The target is an oxidative damage protection protein from Endozoicomonas, or possibly one domain of it. The binding site is a largely helical surface with neighbouring loops, mixing nonpolar and charged side chains.

Target sequence: MTRMVHCVRLKKEAEGLMVPPLPGPKGQWVFENVSQEAWTEWQIHQTRLINEKHLNLMQPEARQYLTEQMDKYFKGEAVDAADGYVPETK

The binder is an antibody Fv, numbered sequentially along each chain.

Starting sequences: VH: QVQLTESGPGLVAPSQSLSITCTVSGFSVTADADHWVRQPPGKGLEWLVVIDYNGITSYNSALKSRLSISKDNSKSQVFLKMNSLQTDDTAMYYCARLSAMQYWGQGTTLTVSS VL: DIELTQSPATLSVTPGDSVSLSCRASQSVRFFLHWYQQKSHESPRLLIKYADTLMSGIPSRFSGSGSGTDFTLSINSVETEDFGMYFCQQAYDDVSTFGGGTKLEIK

Here is the predicted structure of the unmutated complex.
Amino acid sequence: MTRMVHCVRLKKEAEGLMVPPLPGPKGQWVFENVSQEAWTEWQIHQTRLINEKHLNLMQPEARQYLTEQMDKYFKGEAVDAADGYVPETK
Amino acid sequence: QVQLTESGPGLVAPSQSLSITCTVSGFSVTADADHWVRQPPGKGLEWLVVIDYNGITSYNSALKSRLSISKDNSKSQVFLKMNSLQTDDTAMYYCARLSAMQYWGQGTTLTVSS
Amino acid sequence: DIELTQSPATLSVTPGDSVSLSCRASQSVRFFLHWYQQKSHESPRLLIKYADTLMSGIPSRFSGSGSGTDFTLSINSVETEDFGMYFCQQAYDDVSTFGGGTKLEIK
């Protein structure tokens, strides 16, 4: 069974997630509007931000920063680069 | 197409309980959120409650002690119960589906009067 | 609970005018803000979801903007079928709320 969504990041119909990935309204929004592909790309970027910026997820400031970056990512805005990240030259 | 239809008692005496049912047609089995919203005559919209795919609920803060929501996925039904009705609970009651409420029923009128 | 303040309460216009409706939140709701239209004796109709995403089937003269606490619904060149009530809704908090509404009426 393949669940399709109109992905706000990819701007097209794409395979969606099987279940909401977060509790509450934020998870429901991702479930309804974000494809598996776009969600996976965000998770990779989030991990880079956490590792390269040495974010402590026990601190609310770090969680708020990641929330803001996620919003920018799915709204198509520029997101912060991780420290030490070098874009691929292809 | 997803369609929602509310059914309820219409007229209820004060202090009694409301039970209304939202029936979802179109055989949606997606992991969607379901809401109840009411509108007193001539007034605005008041959000009451949501239940998500996992059965997690959130309630209007002022009405929380009197509300409950449940669902039966095998019958494609969502249920609202409200206890201790008063005359100011008189309103049109709507069910709606998705977190941005894209699908609405036509509503069912509840009148609370002796 | 997050309070939504809609202004103006009533907006009287002539068809062809362009208008903006305001919704202000008591605290940030990020982009979790939706706009609904309700005509007499009808159920509400979702126009704009998540601040700026126009729903399929809604005329392109409608648009939404804003984030955080200040949001605007814009209608370019109002048509006679646009008259009615408009409500904003925040879905950021676990407890969702509606604004009090703006009535768009013919001058």

All structures and changes in binding here come from computation, not experiment. Each design is compared with the parent, the best design so far.

## Design 1

Q: Should heavy-chain Ala31 to Thr and Asp52 to Trp, with light-chain Phe32 to Asn, bind worse than the parent?

A: Yes, binding is predicted to be worse, and the parent stays. Previously, Ala31 lay against target Phe31 and made a backbone hydrogen bond to Gln28, Asp52 grazed Gln28, and Phe32 rested on target Lys26 and Trp29. The mutant cannot be placed reliably, so the cause is unclear.

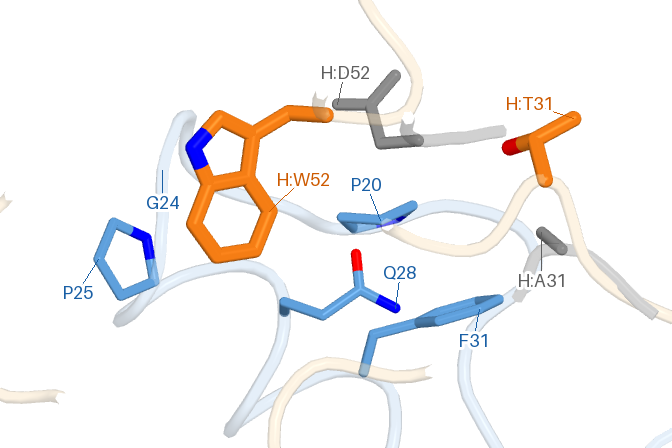
Heavy-chain Ala31 to Thr and Asp52 to Trp near target Gln28 and Phe31, with old side chains gray, new ones orange and target residues blue. Here and below, any dashes link polar atoms that lie close in one sampled model; the text counts only contacts that most of the models share.

## Design 2

Q: Assume light-chain Tyr50 becomes Leu. Is binding predicted to drop?

A: No, it is predicted to rise, making this the parent. Leucine keeps this CDR-L2 position's contact with target Trp29 and backbone hydrogen bond to Lys75, and adds packing on Asn33. The smaller side chain may fit better: the binder shifts, shedding some packing elsewhere but also separating the like charges of heavy-chain Asp32 and target Glu32.

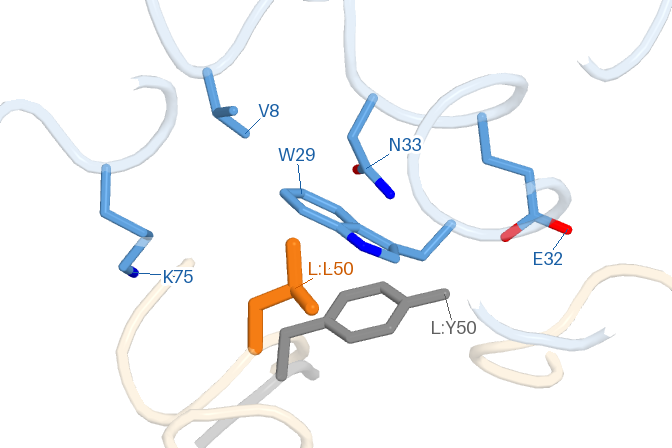
Light-chain Tyr50 to Leu beside target Trp29, Asn33 and Lys75.

## Design 3

Q: Is light-chain Asp94 to Thr likely to hurt the interaction?

A: No, the predicted interaction stays about the same, and the parent remains. In CDR-L3, threonine packs against target Pro25, which aspartate only brushed. Its methyl group suits a proline ring, but brings no clear gain.

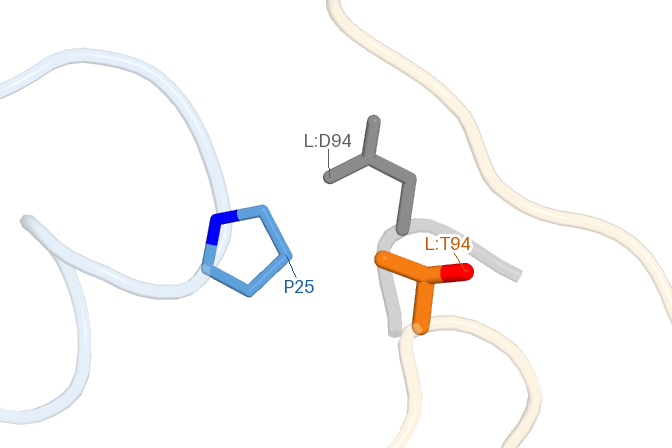
Light-chain Asp94 to Thr beside target Pro25.

## Design 4

Q: Would you expect heavy-chain Asp32 to Tyr to loosen the binder's hold?

A: No, the modelled hold tightens, and Tyr32 is kept. In CDR-H1, aspartate skimmed target Gln28 and Phe31, while tyrosine skims Gln28 and Glu32. Such faint contacts explain little, though removing a negative charge near target Glu32 may help.

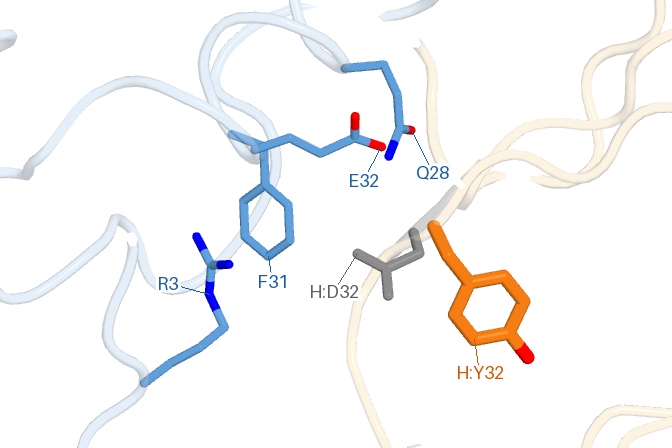
Heavy-chain Asp32 to Tyr among target Arg3, Gln28, Phe31 and Glu32.

## Design 5

Q: Should heavy-chain Ser99 to Arg and Ala100 to Gly, with light-chain Arg30 to Lys and Phe31 to Trp, bind worse?

A: Yes, far worse in the prediction, so all are dropped. Arg99 gains packing but loses serine's side-chain hydrogen bond to target Glu32, which position 100 still only grazes. Lys30 keeps the salt bridge to target Asp71 but loses arginine's packing, and Trp31 loses contact with target Trp29. Any of these could contribute.

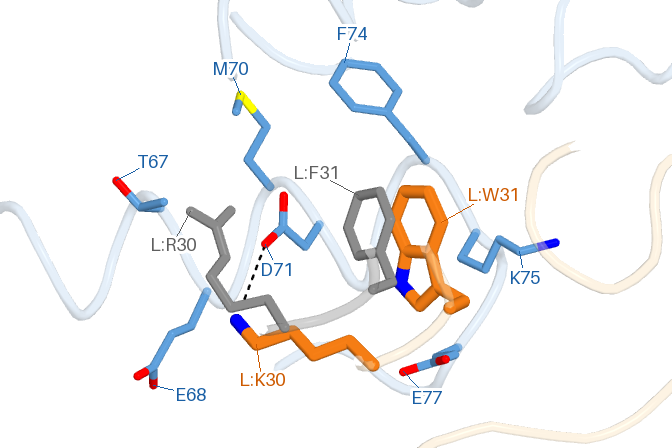
Light-chain Phe31 to Trp and Arg30 to Lys near target Thr67, Asp71 and Lys75.

## Design 6

Q: Assume heavy-chain Tyr32 to Asp and Ala33 to Pro, plus light-chain Arg30 to Glu and Leu50 to Tyr. Does predicted binding drop?

A: Yes, steeply, and the parent stands. No dependable bound structure emerges. The set undoes both earlier gains, alters a residue resting on target Gln28, and reverses the charge that paired with target Asp71. These effects cannot be separated.

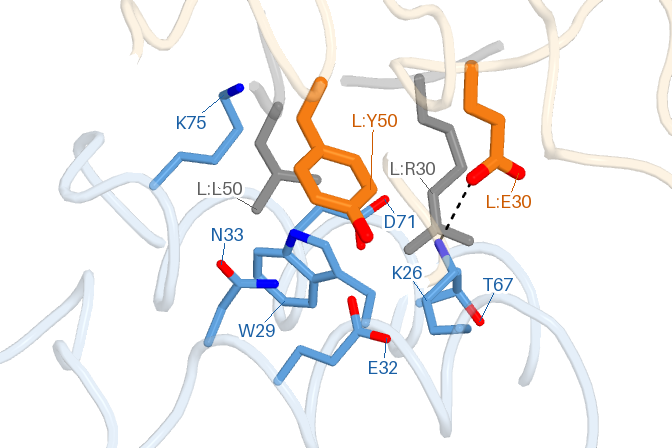
Light-chain Leu50 to Tyr and Arg30 to Glu near target Asn33, Asp71 and Lys75.

## Design 7

Q: Are heavy-chain Val29 to Ser, Thr57 to Ala and Leu98 to Phe, with light-chain Ala91 to Ser, likely to hurt?

A: No, they are predicted to help, and all are carried forward. In CDR-H3, Phe98 lies against target Glu32 as leucine did. Both serines make faint new contacts, while position 57 stays off the target. Heavy-chain Ala33 also gains a backbone hydrogen bond to target Gln28. No single mutation can take the credit.

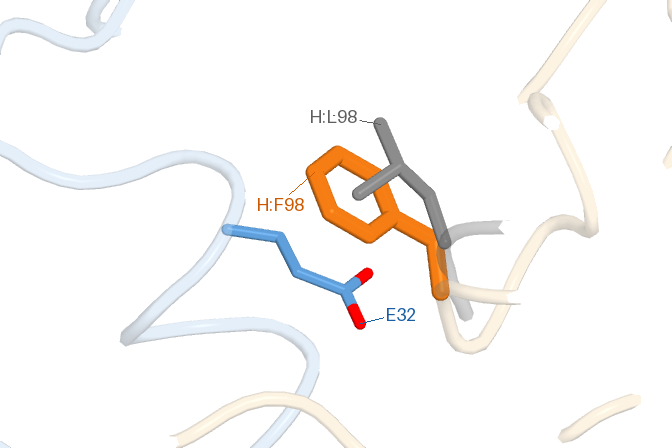
Heavy-chain Leu98 to Phe beside target Glu32.

## Design 8

Q: Would you expect light-chain Arg30 to Tyr to loosen the hold?

A: Yes, it loosens in the model, so Arg30 stays. Tyrosine keeps this CDR-L1 position's packing on target Glu68 and adds a hydrogen bond there, but gives up the salt bridge to Asp71. A neutral hydrogen bond is probably a poor exchange for a charge pair.

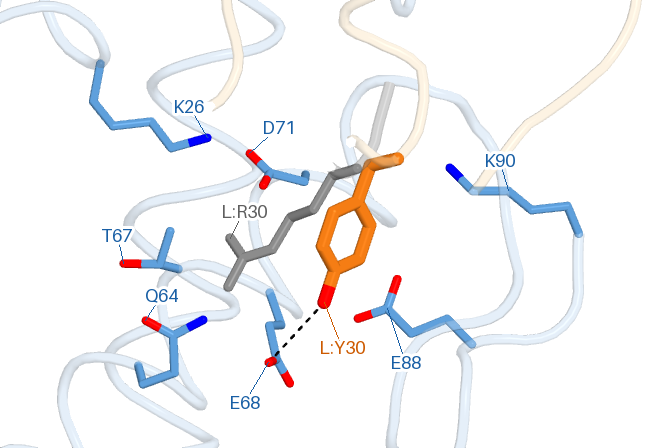
Light-chain Arg30 to Tyr near target Glu68 and Asp71.

## Design 9

Q: Should heavy-chain Ile56 to Asp, with light-chain Tyr92 to His and Asp94 to Thr, bind worse?

A: No, this design is expected to bind better and becomes the parent. Position 56 makes no lasting contact either way, His92 brushes target Pro25 as tyrosine did, and Thr94 packs against it. Heavy-chain Ala31 also settles onto target Pro20. Thr94 alone made no clear difference earlier, so the gain's source is uncertain.

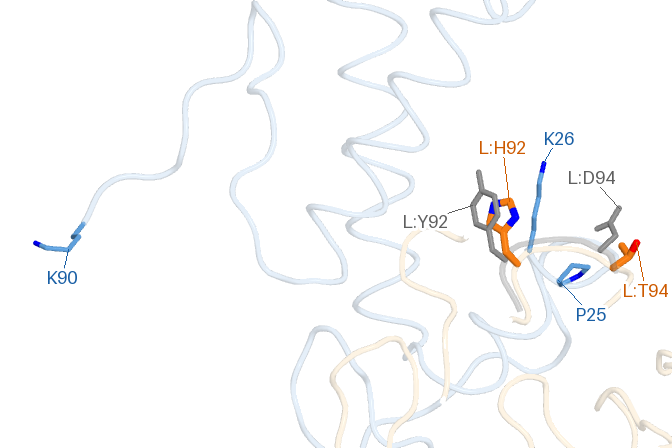
Light-chain Asp94 to Thr and Tyr92 to His near target Pro25 and Lys26.

## Design 10

Q: Assume heavy-chain Tyr53 becomes Ile. Is binding predicted to drop?

A: Yes, it is predicted to fall, so Tyr53 stays. This CDR-H2 tyrosine rests on target Pro20, a natural partner for an aromatic ring. Isoleucine makes no steady contact, and heavy-chain Ala33 loses its hydrogen bond to target Gln28. Both losses probably matter.

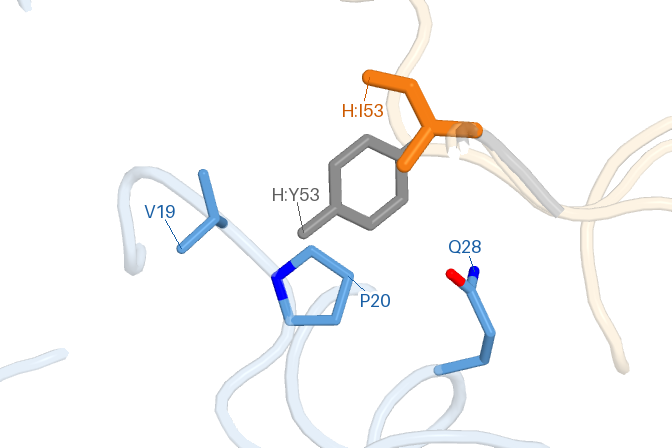
Heavy-chain Tyr53 to Ile near target Val19, Pro20 and Gln28.

## Design 11

Q: Is light-chain Phe32 to Pro likely to hurt the interaction?

A: Yes, it hurts predicted binding and is discarded. Phenylalanine lies against target Trp29, which proline scarcely reaches, and heavy-chain Ala31 slips off target Pro20. Proline probably offers too little surface for the tryptophan and may also distort CDR-L1.

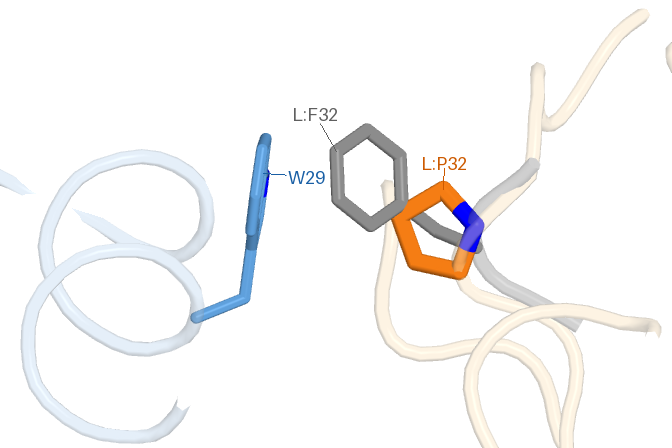
Light-chain Phe32 to Pro beside target Trp29.

## Design 12

Q: Would you expect heavy-chain Ala31 to Ile, Tyr53 to Thr and Ser99 to Tyr, with light-chain Thr94 to Ile, to loosen the hold?

A: Yes, the computed hold weakens, and the parent remains. Ile31 loses alanine's packing and hydrogen bond to target Gln28. Tyr99 gains packing but loses serine's side-chain bond to target Glu32. Thr53 and Ile94 still meet target Pro20 and Pro25, respectively. Heavy-chain Tyr32 and Ala33 lose hydrogen bonds too, suggesting that added bulk disturbs a close polar fit.

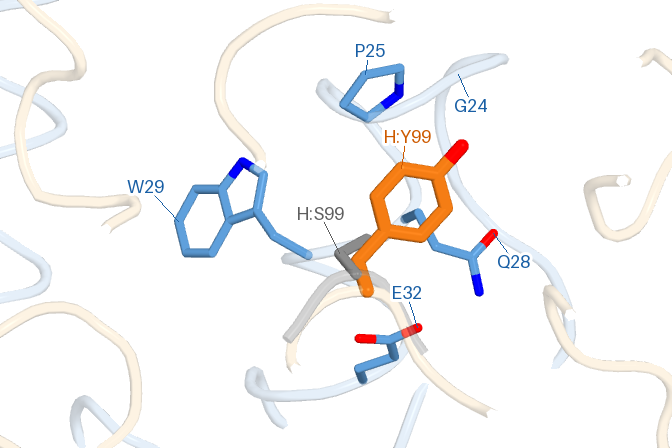
Heavy-chain Ser99 to Tyr near target Pro25, Gln28 and Glu32.

## Design 13

Q: Should light-chain Asp52 to Asn bind worse than the parent?

A: Yes, the prediction is worse, so Asp52 stays. Its salt bridge from CDR-L2 to target Lys75 becomes a hydrogen bond. Asparagine has nearly the same shape, which suggests that the charge matters.

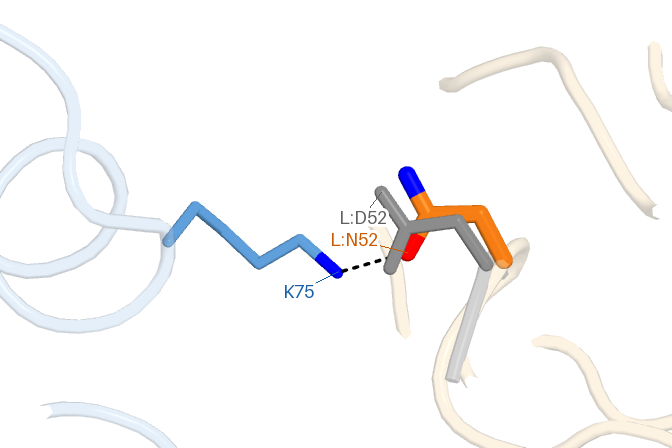
Light-chain Asp52 to Asn beside target Lys75.

## Design 14

Q: Assume light-chain Asp52 becomes Gly. Is binding predicted to drop?

A: Yes, it is predicted to drop sharply, and the parent holds. The salt bridge to target Lys75 disappears, as does light-chain Leu50's backbone hydrogen bond to that residue. Unlike asparagine, glycine offers no substitute contact, which may explain the larger loss.

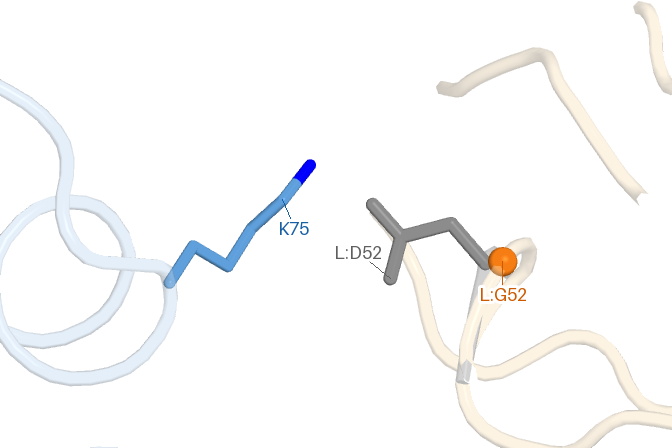
Light-chain Asp52 to Gly beside target Lys75.

## Design 15

Q: Is light-chain Asp93 to Asn likely to hurt the interaction?

A: Yes, predicted binding suffers greatly, so Asp93 stays. Both residues only graze target Pro25. Light-chain Arg30 leaves target Thr67 while light-chain Leu50 regains Trp29, but these small changes do not explain so large a loss.

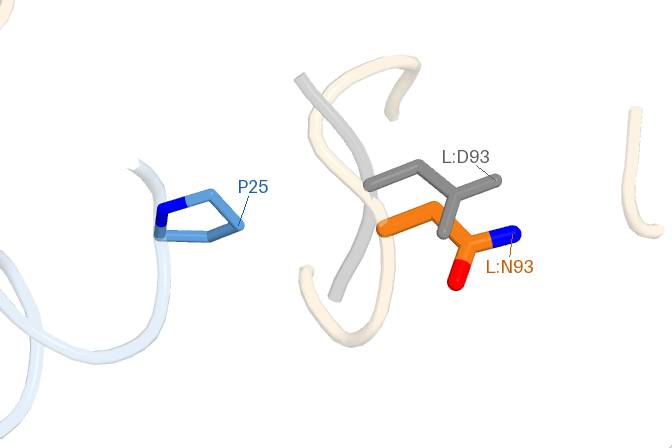
Light-chain Asp93 to Asn near target Pro25.

## Design 16

Q: Would you expect heavy-chain Tyr32 to Asp and Phe98 to Leu, with light-chain Arg30 to Glu and His92 to Tyr, to loosen the hold?

A: No, the predicted hold is about unchanged, and the parent is retained. Asp32 loses tyrosine's hydrogen bond to target Arg3 and packing on Phe31, while positions 98 and 92 change little. Glu30 sits near the like charges of target Glu68 and Asp71 but forms a salt bridge with Lys26. That pairing, with added light-chain packing, may offset the losses.

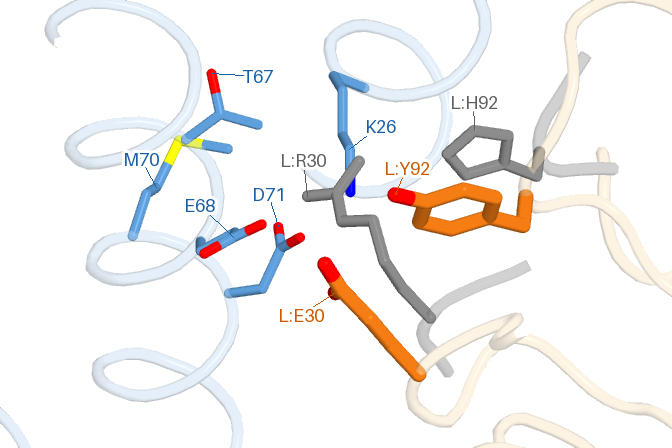
Light-chain Arg30 to Glu and His92 to Tyr near target Lys26, Glu68 and Asp71.

## What this target wants

Design 9 is the best overall, carrying forward the mutations of designs 2, 4 and 7. It is predicted to bind far better than the start, with a confidently modelled interface.

Final sequences: VH: QVQLTESGPGLVAPSQSLSITCTVSGFSSTAYADHWVRQPPGKGLEWLVVIDYNGDASYNSALKSRLSISKDNSKSQVFLKMNSLQTDDTAMYYCARFSAMQYWGQGTTLTVSS VL: DIELTQSPATLSVTPGDSVSLSCRASQSVRFFLHWYQQKSHESPRLLIKLADTLMSGIPSRFSGSGSGTDFTLSINSVETEDFGMYFCQQSHDTVSTFGGGTKLEIK

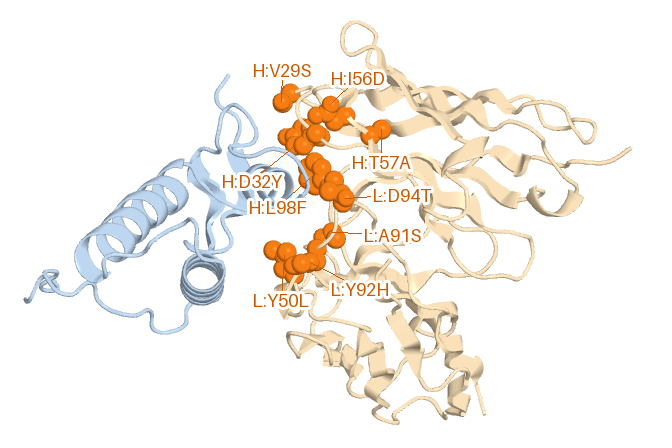
The final complex, with the target pale blue, the binder pale orange and mutated side chains as orange spheres.

On the light chain, the predictions favor an acid at 52 for target Lys75, leucine at 50 against Asn33, and phenylalanines at 31 and 32 against Trp29. They favor a salt bridge from position 30, with arginine meeting target Asp71, although glutamate meeting Lys26 is tolerated in one combination. Asp93 is also preferred, for unclear reasons.

On the heavy chain, they favor tyrosine at 53 against target Pro20 and at 32 near Arg3 and Phe31. Small residues seem to suit the rest of the site: alanines at 31 and 33 bond to target Gln28 through the backbone, and Ser99 bonds to Glu32. Replacements for these were tested only in combination.

The predictions argue against neutralizing light-chain Asp52 or Asp93, trading the salt bridge at light-chain 30 for tyrosine, or placing proline at light-chain 32 or isoleucine at heavy-chain 53.